# Design review: a minibinder against ribosomal protein uL29

An exposed phenylalanine juts from a helix of the target, the bacterial large ribosomal subunit protein uL29, and a helical minibinder of 76 residues starts out gathered around its ring. The structures, like the effect of each mutation, are inferred from computational predictions and are not measured.

Target sequence: MKKTKELREMTRAEVEQKLKEETEANFNLKLRRNTQQIPNPLQLRHTRRSVARMKTVLNEDLKSIRKLAAGAGSKE

Starting binder: MSEEEIIREERFERLVEMYGNKNDIYAEARRRGDRRRIRMYKENLLQLLDHMMEVASPSHQERLRKVRNSLISIHQ

Folding the sequences together gives this model.
């Protein structure tokens, strides 16, 4: 998953879409470990860290601490 | 998002993390054959799934139900 610097090069809409995707992946991984397939432990850690990172970036953008890219995808 | 939706999503995410933590303990208990812990943590997991279903979006309801059914099917 991309580091924080790489996320800041993305628009807010792109980060929000990625966050949604990774949050869903985290949900699926957390719920499958012992009842279906046994997920890779590194994948679990990676997904968890990626979600946390994206939430931080979005919060900083909202508070104007560190803004995301001004992309064509921004909408009201 | 409405304030209610934000609160519901935050509660859902906390429940998912709690489930993951308890699921790790459950998996270890199963590896060790600790029958008391297996029974206790299986019950905890089922309760967490019920709580998640109370606040889950419709898209998550079916997945939660499948996980719950799979967990019930696992013998002690």
């Amino acid at each position: 998953m991309k580091k924080t610097k790489e996320l800041r090069e993305m628009t807010r809409a792109e980060v929000e879409q990625k966050l949604k995707e990774e949050t869903e992946a985290n949900f699926n991984l957390k719920l499958r470990r012992n009842t279906q397939q046994i997920p890779n432990p590194l994948q679990l850690r990676h997904t968890r860290r990626s979600v946390a990172r994206m939430k931080t970036v979005l919060n900083e953008d909202l508070k104007s601490i560190r803004k995301l890219a001004a992309g064509a995808g921004s909408k009201e | 998002m409405s304030e209610e939706e934000i609160i519901r999503e935050e509660r859902f995410e906390r429940l998912v993390e709690m489930y993951g933590n308890k699921n790790d303990i459950y998996a270890e208990a199963r590896r060790r054959g600790d029958r008391r812990r297996i029974r206790m943590y299986k019950e905890n997991l089922l309760q967490l799934l019920d709580h998640m279903m109370e606040v889950a979006s419709p898209s998550h309801q079916e997945r939660l139900r499948k996980v719950r059914n799979s967990l019930i099917s696992i013998h002690q």

That ring is target Phe27, touched by Phe12 and Val16 on the binder's first helix and by His60, Arg63 and Leu64 on its third. Binder Glu13, Glu17, Asp24 and Arg63 form salt bridges with target Lys55, Lys30, Arg33 and Glu24, respectively. Each step is compared with its parent, the best design up to that point.

## The target's loop and the edge of the ring

Step 1 puts glutamine in place of Asp24 and glutamate in place of Arg30, both on the binder's first helix, and ranks better. The salt bridge to target Arg33 passes from Asp24 to Glu30, while Gln24 settles against target Leu44. Binder Asn23 loses its side-chain contacts with target Asn34. Reversing a positive charge near Arg33 plausibly helps, though neither mutation is tested alone. Both carry forward.

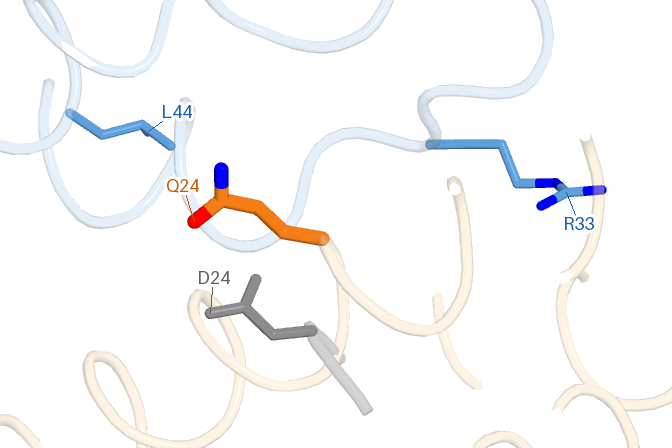
Glutamine (orange) in place of binder Asp24 (gray), with target Arg33 and Leu44 in blue. These views use one predicted model apiece and draw its polar contacts as dashes; only those that persist from model to model count as bonds in the text.

Step 2, with glutamate in place of Ala27 and serine in place of His60, is expected to be a far weaker binder. In the parent, Ala27 fits against target Asn34 and Ile38, and His60 touches target Phe27 while hydrogen bonding to Glu24. The variant cannot be placed reliably, so crowding at the loop and lost cover for the ring are only possible explanations.

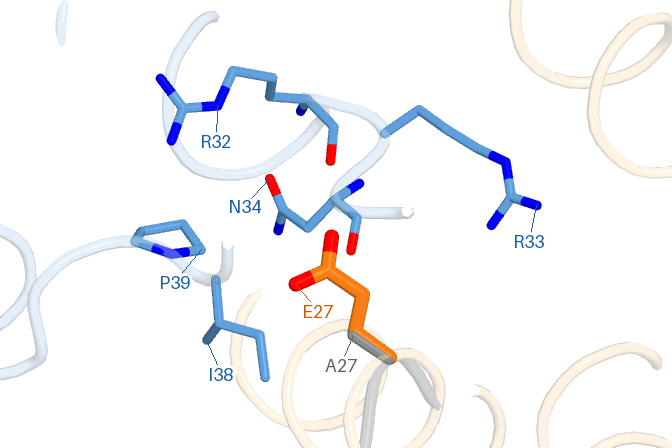
Glutamate in place of binder Ala27, overlaid on the parent's pose near target Arg33, Asn34 and Ile38.

Proline in place of Arg31 and serine in place of Arg63, in step 3, are predicted to weaken binding greatly. Binder Arg31 only grazes target Ile38, but Arg63 lies on target Phe27 and hydrogen bonds to Asn28. No dependable complex emerges. Serine probably lacks the reach for those contacts, and proline may disrupt the first helix.

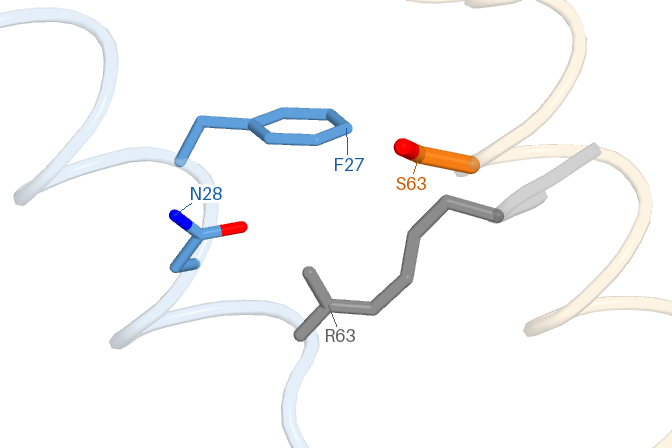
Serine in place of binder Arg63, beside target Phe27 and Asn28.

Step 4 tries phenylalanine in place of Leu49, on the binder's second helix, with lysine in place of Arg63, and ranks far worse. Leu49 hardly reaches target Leu31 in the parent, and the variant's position on the target is uncertain. Lysine keeps the charge but lacks arginine's flat guanidinium group, which may matter beside target Phe27. The bulkier residue at 49 could equally disturb the binder's own packing.

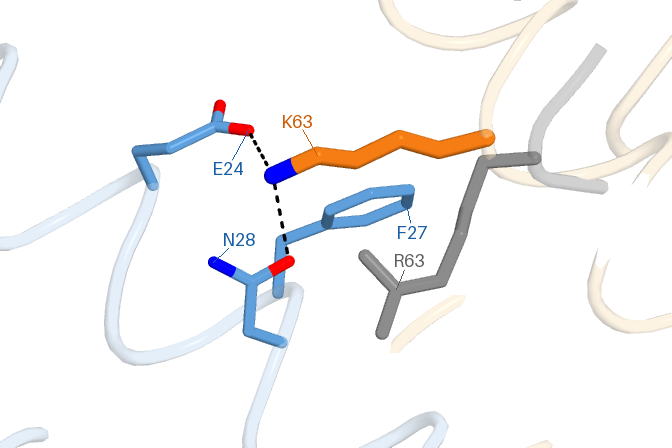
Lysine in place of binder Arg63, with target Glu24, Phe27 and Asn28.

In step 5, serine in place of Phe12 and lysine in place of Glu13 are expected to hurt badly. The binder gives up an aromatic partner for target Phe27 and sets a positive charge where it had a salt bridge to target Lys55. Either could explain why the prediction finds no convincing arrangement.

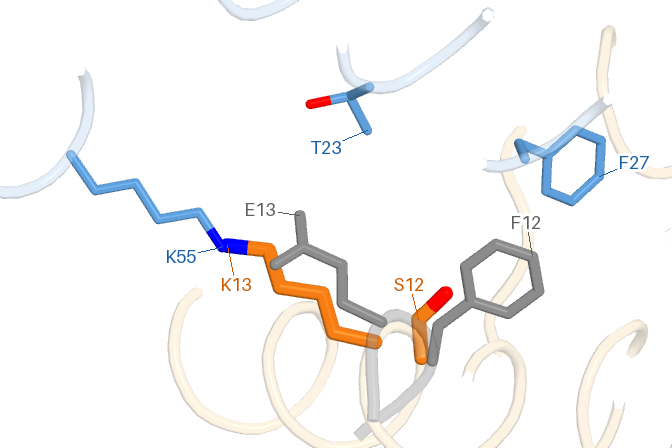
Serine in place of binder Phe12 and lysine in place of Glu13, near target Thr23, Phe27 and Lys55.

Step 6 combines aspartate in place of Glu28 with proline in place of Leu64 and ranks much worse. Binder Glu28 is peripheral, just brushing target Ile38, whereas Leu64 rests on target Phe27. Proline cannot donate a backbone hydrogen bond, so a distorted third helix is a reasonable suspect, although there is no trustworthy pose to inspect.

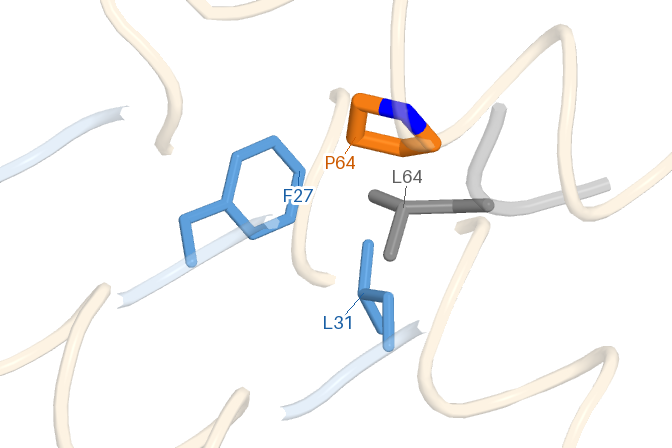
Proline in place of binder Leu64, next to target Phe27 and Leu31.

## The face between the target's helices

Step 7 introduces phenylalanine in place of Glu10 and isoleucine in place of Val16, and is predicted to strengthen binding. Binder Glu10 has no stable partner, but Phe10 reaches target Leu19, Lys55 and Leu58, where two leucines and a lysine's hydrocarbon stem should suit a ring. Ile16 keeps valine's contacts with target Phe27 and Lys30 and adds Asn26. Binder Met1 gains backbone hydrogen bonds to target Arg12 and Glu16, while binder Gln24 leaves target Leu44. The pair shares the credit and passes into the parent.

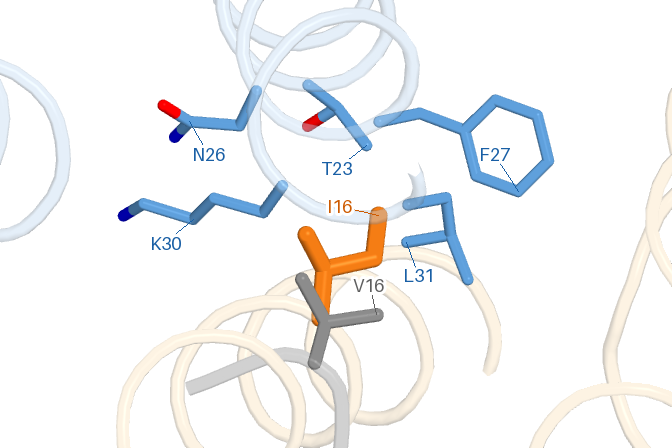
Isoleucine in place of binder Val16, among target Asn26, Phe27, Lys30 and Leu31.

With aspartate in place of Phe10 and methionine in place of Phe12, step 8 ranks far worse. The parent's Phe10 covers the patch around target Leu19 and Leu58, and its Phe12 meets target Thr23 and Phe27. A short acid seems ill suited to the first site, and flexible methionine may fill the second poorly, but the modelled complex is too uncertain to tell.

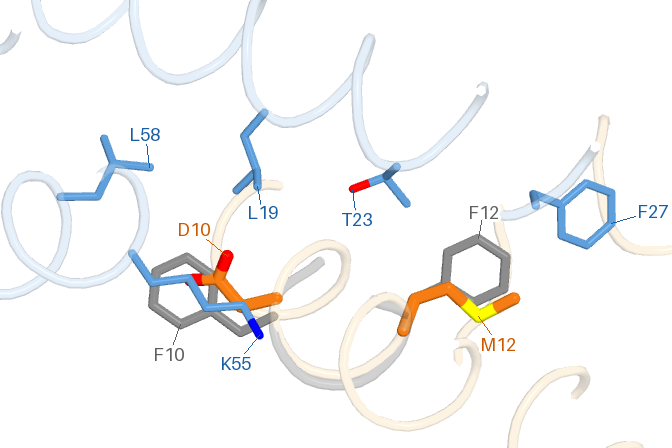
Aspartate in place of binder Phe10 and methionine in place of Phe12, laid onto the parent's pose by target Leu19, Phe27 and Leu58.

Step 9 places arginine in place of Phe10 and lysine in place of Glu30, and a much weaker binder is expected. Arginine brings positive charge to the patch beside target Lys55, and lysine removes the acid paired with target Arg33. Repulsion may contribute to the lack of a settled pose, though the starting binder docks with a positive residue at 30.

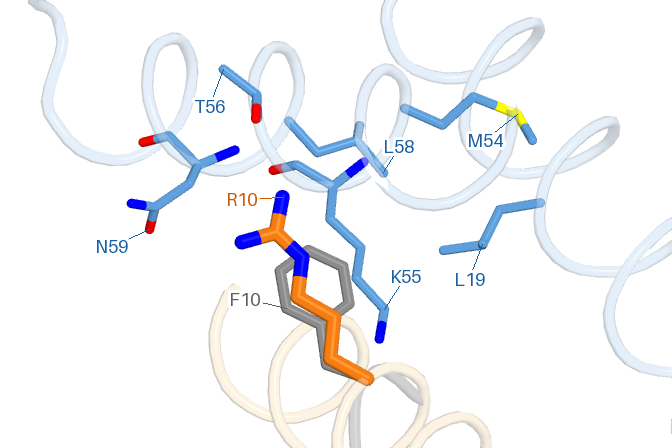
Arginine in place of binder Phe10, superimposed on the parent's pose near target Leu19, Met54, Lys55 and Leu58.

Valine in place of Ile6, leucine in place of Ile16 and tyrosine in place of Arg63 make up step 10, which is expected to hurt severely. Val6 loses isoleucine's contact with target Leu62, and Leu16 trades target Asn26 for Leu31. Tyr63 touches target Phe27 and Leu31 but forfeits arginine's salt bridge to Glu24 and hydrogen bond to Asn28. The binder shifts, and its Met1 lets go of target Arg12 and Glu16. The new packing apparently does not repay these losses.

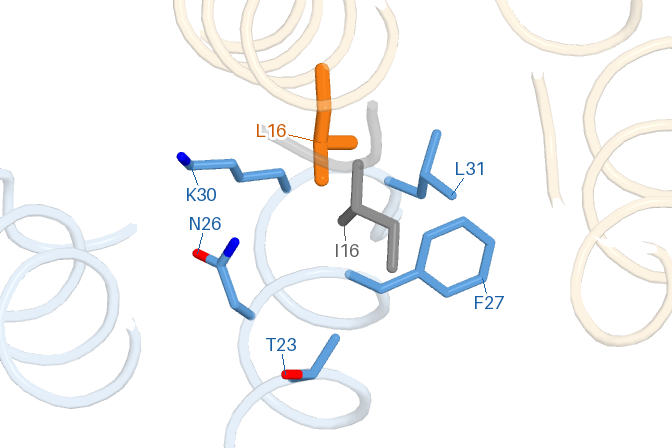
Leucine in place of binder Ile16, with target Asn26, Phe27, Lys30 and Leu31.

## The middle of the first helix and its neighbors

Step 11 brings leucine in place of Glu13, tyrosine in place of Gly20 and tyrosine in place of His60, and is expected to be a far stronger binder. Leu13 gives up the salt bridge to target Lys55 and nestles among Thr23, Asn26 and Val51. Where glycine scarcely meets target Lys30, Tyr20 spans Lys30, Pro39 and Leu44. Tyr60 retains histidine's links to target Glu24 and Phe27, adding contact with Thr23 and a hydrogen bond to the Glu24 backbone.

Binder Phe10 also extends onto target Val51 and Met54, while binder Glu30 loses its bridge to target Arg33. Broader packing appears to outweigh the lost charge pairs, although no single mutation can be credited. All three are kept.

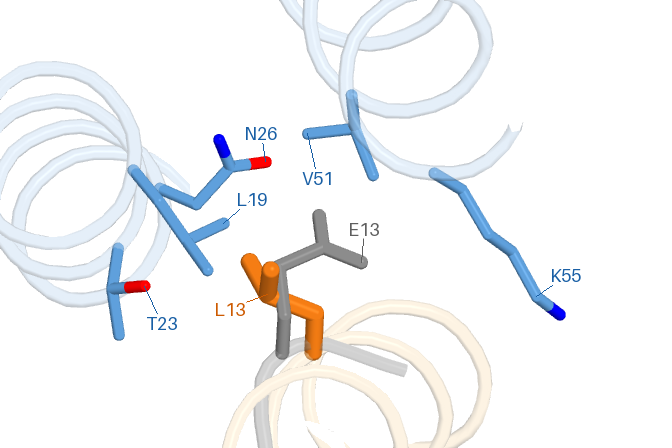
Leucine in place of binder Glu13, surrounded by target Thr23, Asn26, Val51 and Lys55.

In step 12, tryptophan in place of Glu17, isoleucine in place of Tyr19 and leucine in place of Tyr60 are predicted to weaken binding sharply. The parent's Glu17 bridges target Lys30 and Arg48, its Tyr19 leans on target Leu31, and its Tyr60 hydrogen bonds to target Glu24. The replacements cannot reproduce those salt bridges or hydrogen bonds, which may be why no credible docking results.

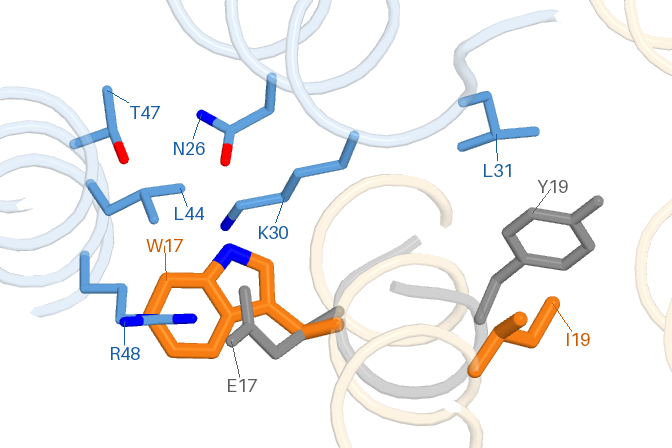
Tryptophan in place of binder Glu17 and isoleucine in place of Tyr19, overlaid on the parent's pose near target Lys30, Leu31 and Arg48.

Step 13, phenylalanine in place of Leu13 with tyrosine in place of Glu17, ranks far worse. Phe13 keeps leucine's partners and adds target Thr47. Tyr17 lies against target Asn26, Lys30 and Arg48 and hydrogen bonds to the Leu44 backbone, but glutamate's salt bridges are gone. Binder Ile6 and Phe10 also slip off target Leu62 and Met54, respectively. Added contact seems a poor exchange for matched charges, or the larger rings may nudge the helix out of position.

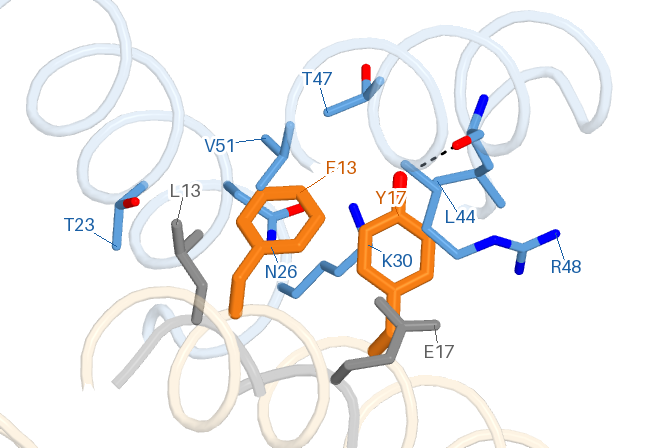
Phenylalanine in place of binder Leu13 and tyrosine in place of Glu17, with target Lys30, Thr47, Arg48 and Val51.

Histidine in place of Ile6 and tryptophan in place of Tyr20 are expected to hurt in step 14. His6 leaves target Leu62 for Leu58 and a hydrogen bond to Glu16. Trp20 touches the same target residues as tyrosine, and binder Phe10 loses target Met54. These contacts do not clearly explain the decline.

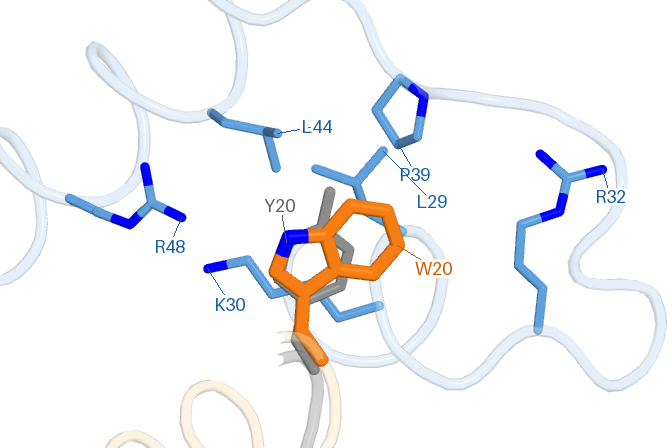
Tryptophan in place of binder Tyr20, near target Lys30, Pro39 and Leu44.

## The third helix and the amino terminus

Step 15 pairs tyrosine in place of Arg63 with phenylalanine in place of Leu64 and ranks much worse. Both parent residues press on target Phe27, and Arg63 also pairs with target Glu24. The aromatic replacements remove that charge and may crowd the target's ring, though the variant has no reliable pose to confirm it.

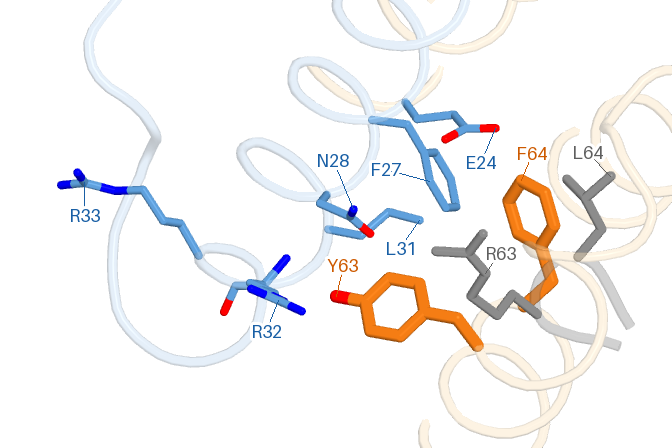
Tyrosine in place of binder Arg63 and phenylalanine in place of Leu64, beside target Glu24, Phe27 and Leu31.

Step 16 has asparagine in place of Met1, valine in place of Met52 and methionine in place of Arg63, and is expected to be a far weaker binder. In the parent, Met1 rests on target Glu16 and Lys20, Met52 on target Leu31, and Arg63 on target Phe27. Methionine at 63 could still cover the ring but cannot form the bridge to target Glu24. With the variant's placement unresolved, any of the three mutations could be responsible.

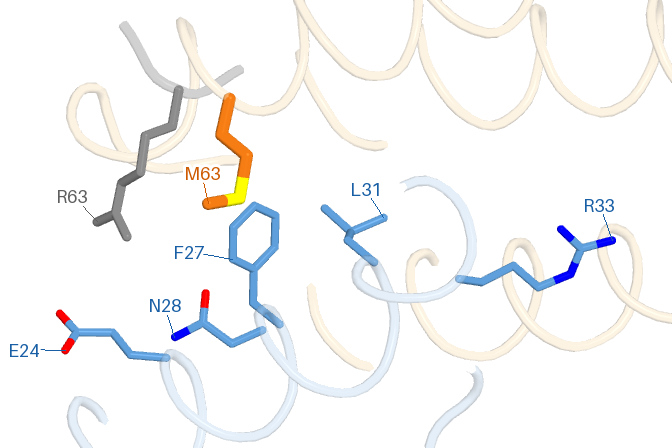
Methionine in place of binder Arg63, with target Glu24, Phe27 and Asn28.

In step 17, alanine in place of Glu4, leucine in place of Ile6 and glycine in place of Tyr20 are predicted to weaken binding greatly. Binder position 4 makes no lasting contact either way, and Leu6 still meets target Leu62. Glycine, however, abandons target Pro39 and Leu44 and only skims Lys30, while binder Phe10 loses target Met54. The missing tyrosine is the likeliest cause, although it is not isolated.

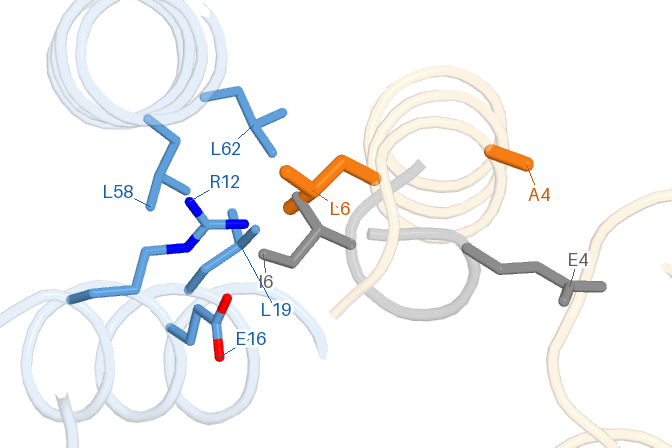
Leucine in place of binder Ile6 and alanine in place of Glu4, near target Glu16, Leu58 and Leu62.

## The whole interface

The best design is that of step 11, which also carries the mutations of steps 1 and 7. It ranks far better than the start, and its interface is predicted with confidence.

Final binder: MSEEEIIREFRFLRLIEMYYNKNQIYAEAERRGDRRRIRMYKENLLQLLDHMMEVASPSYQERLRKVRNSLISIHQ

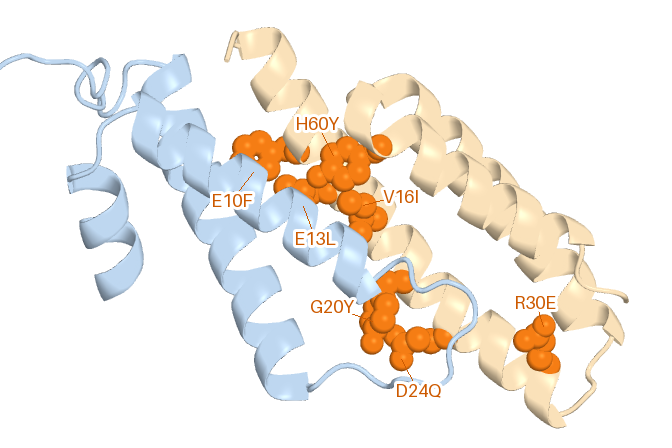
The final complex, with the target pale blue, the binder pale orange and side chains that differ from the start as orange spheres.

The predictions favor a binder that encloses target Phe27 with Phe12, Ile16, Tyr60, Arg63 and Leu64 while satisfying the neighboring target Glu24. That suggests a hydrogen-bonding ring at binder position 60 and arginine at 63. Every variant that replaces this arginine ranks far worse, though each carries other mutations too.

Along the binder's first helix, they favor an aromatic residue at 10 for the patch around target Leu19 and Leu58, a medium-sized aliphatic residue at 13 against target Val51, an acid at 17 between target Lys30 and Arg48, and tyrosine at 20 to reach target Pro39 and Leu44. On the same evidence, the things to avoid are proline within the helices, charge at 10, lysine at 13, glycine at 20, and aromatic bulk bought at the cost of the salt bridges at 17 and 63.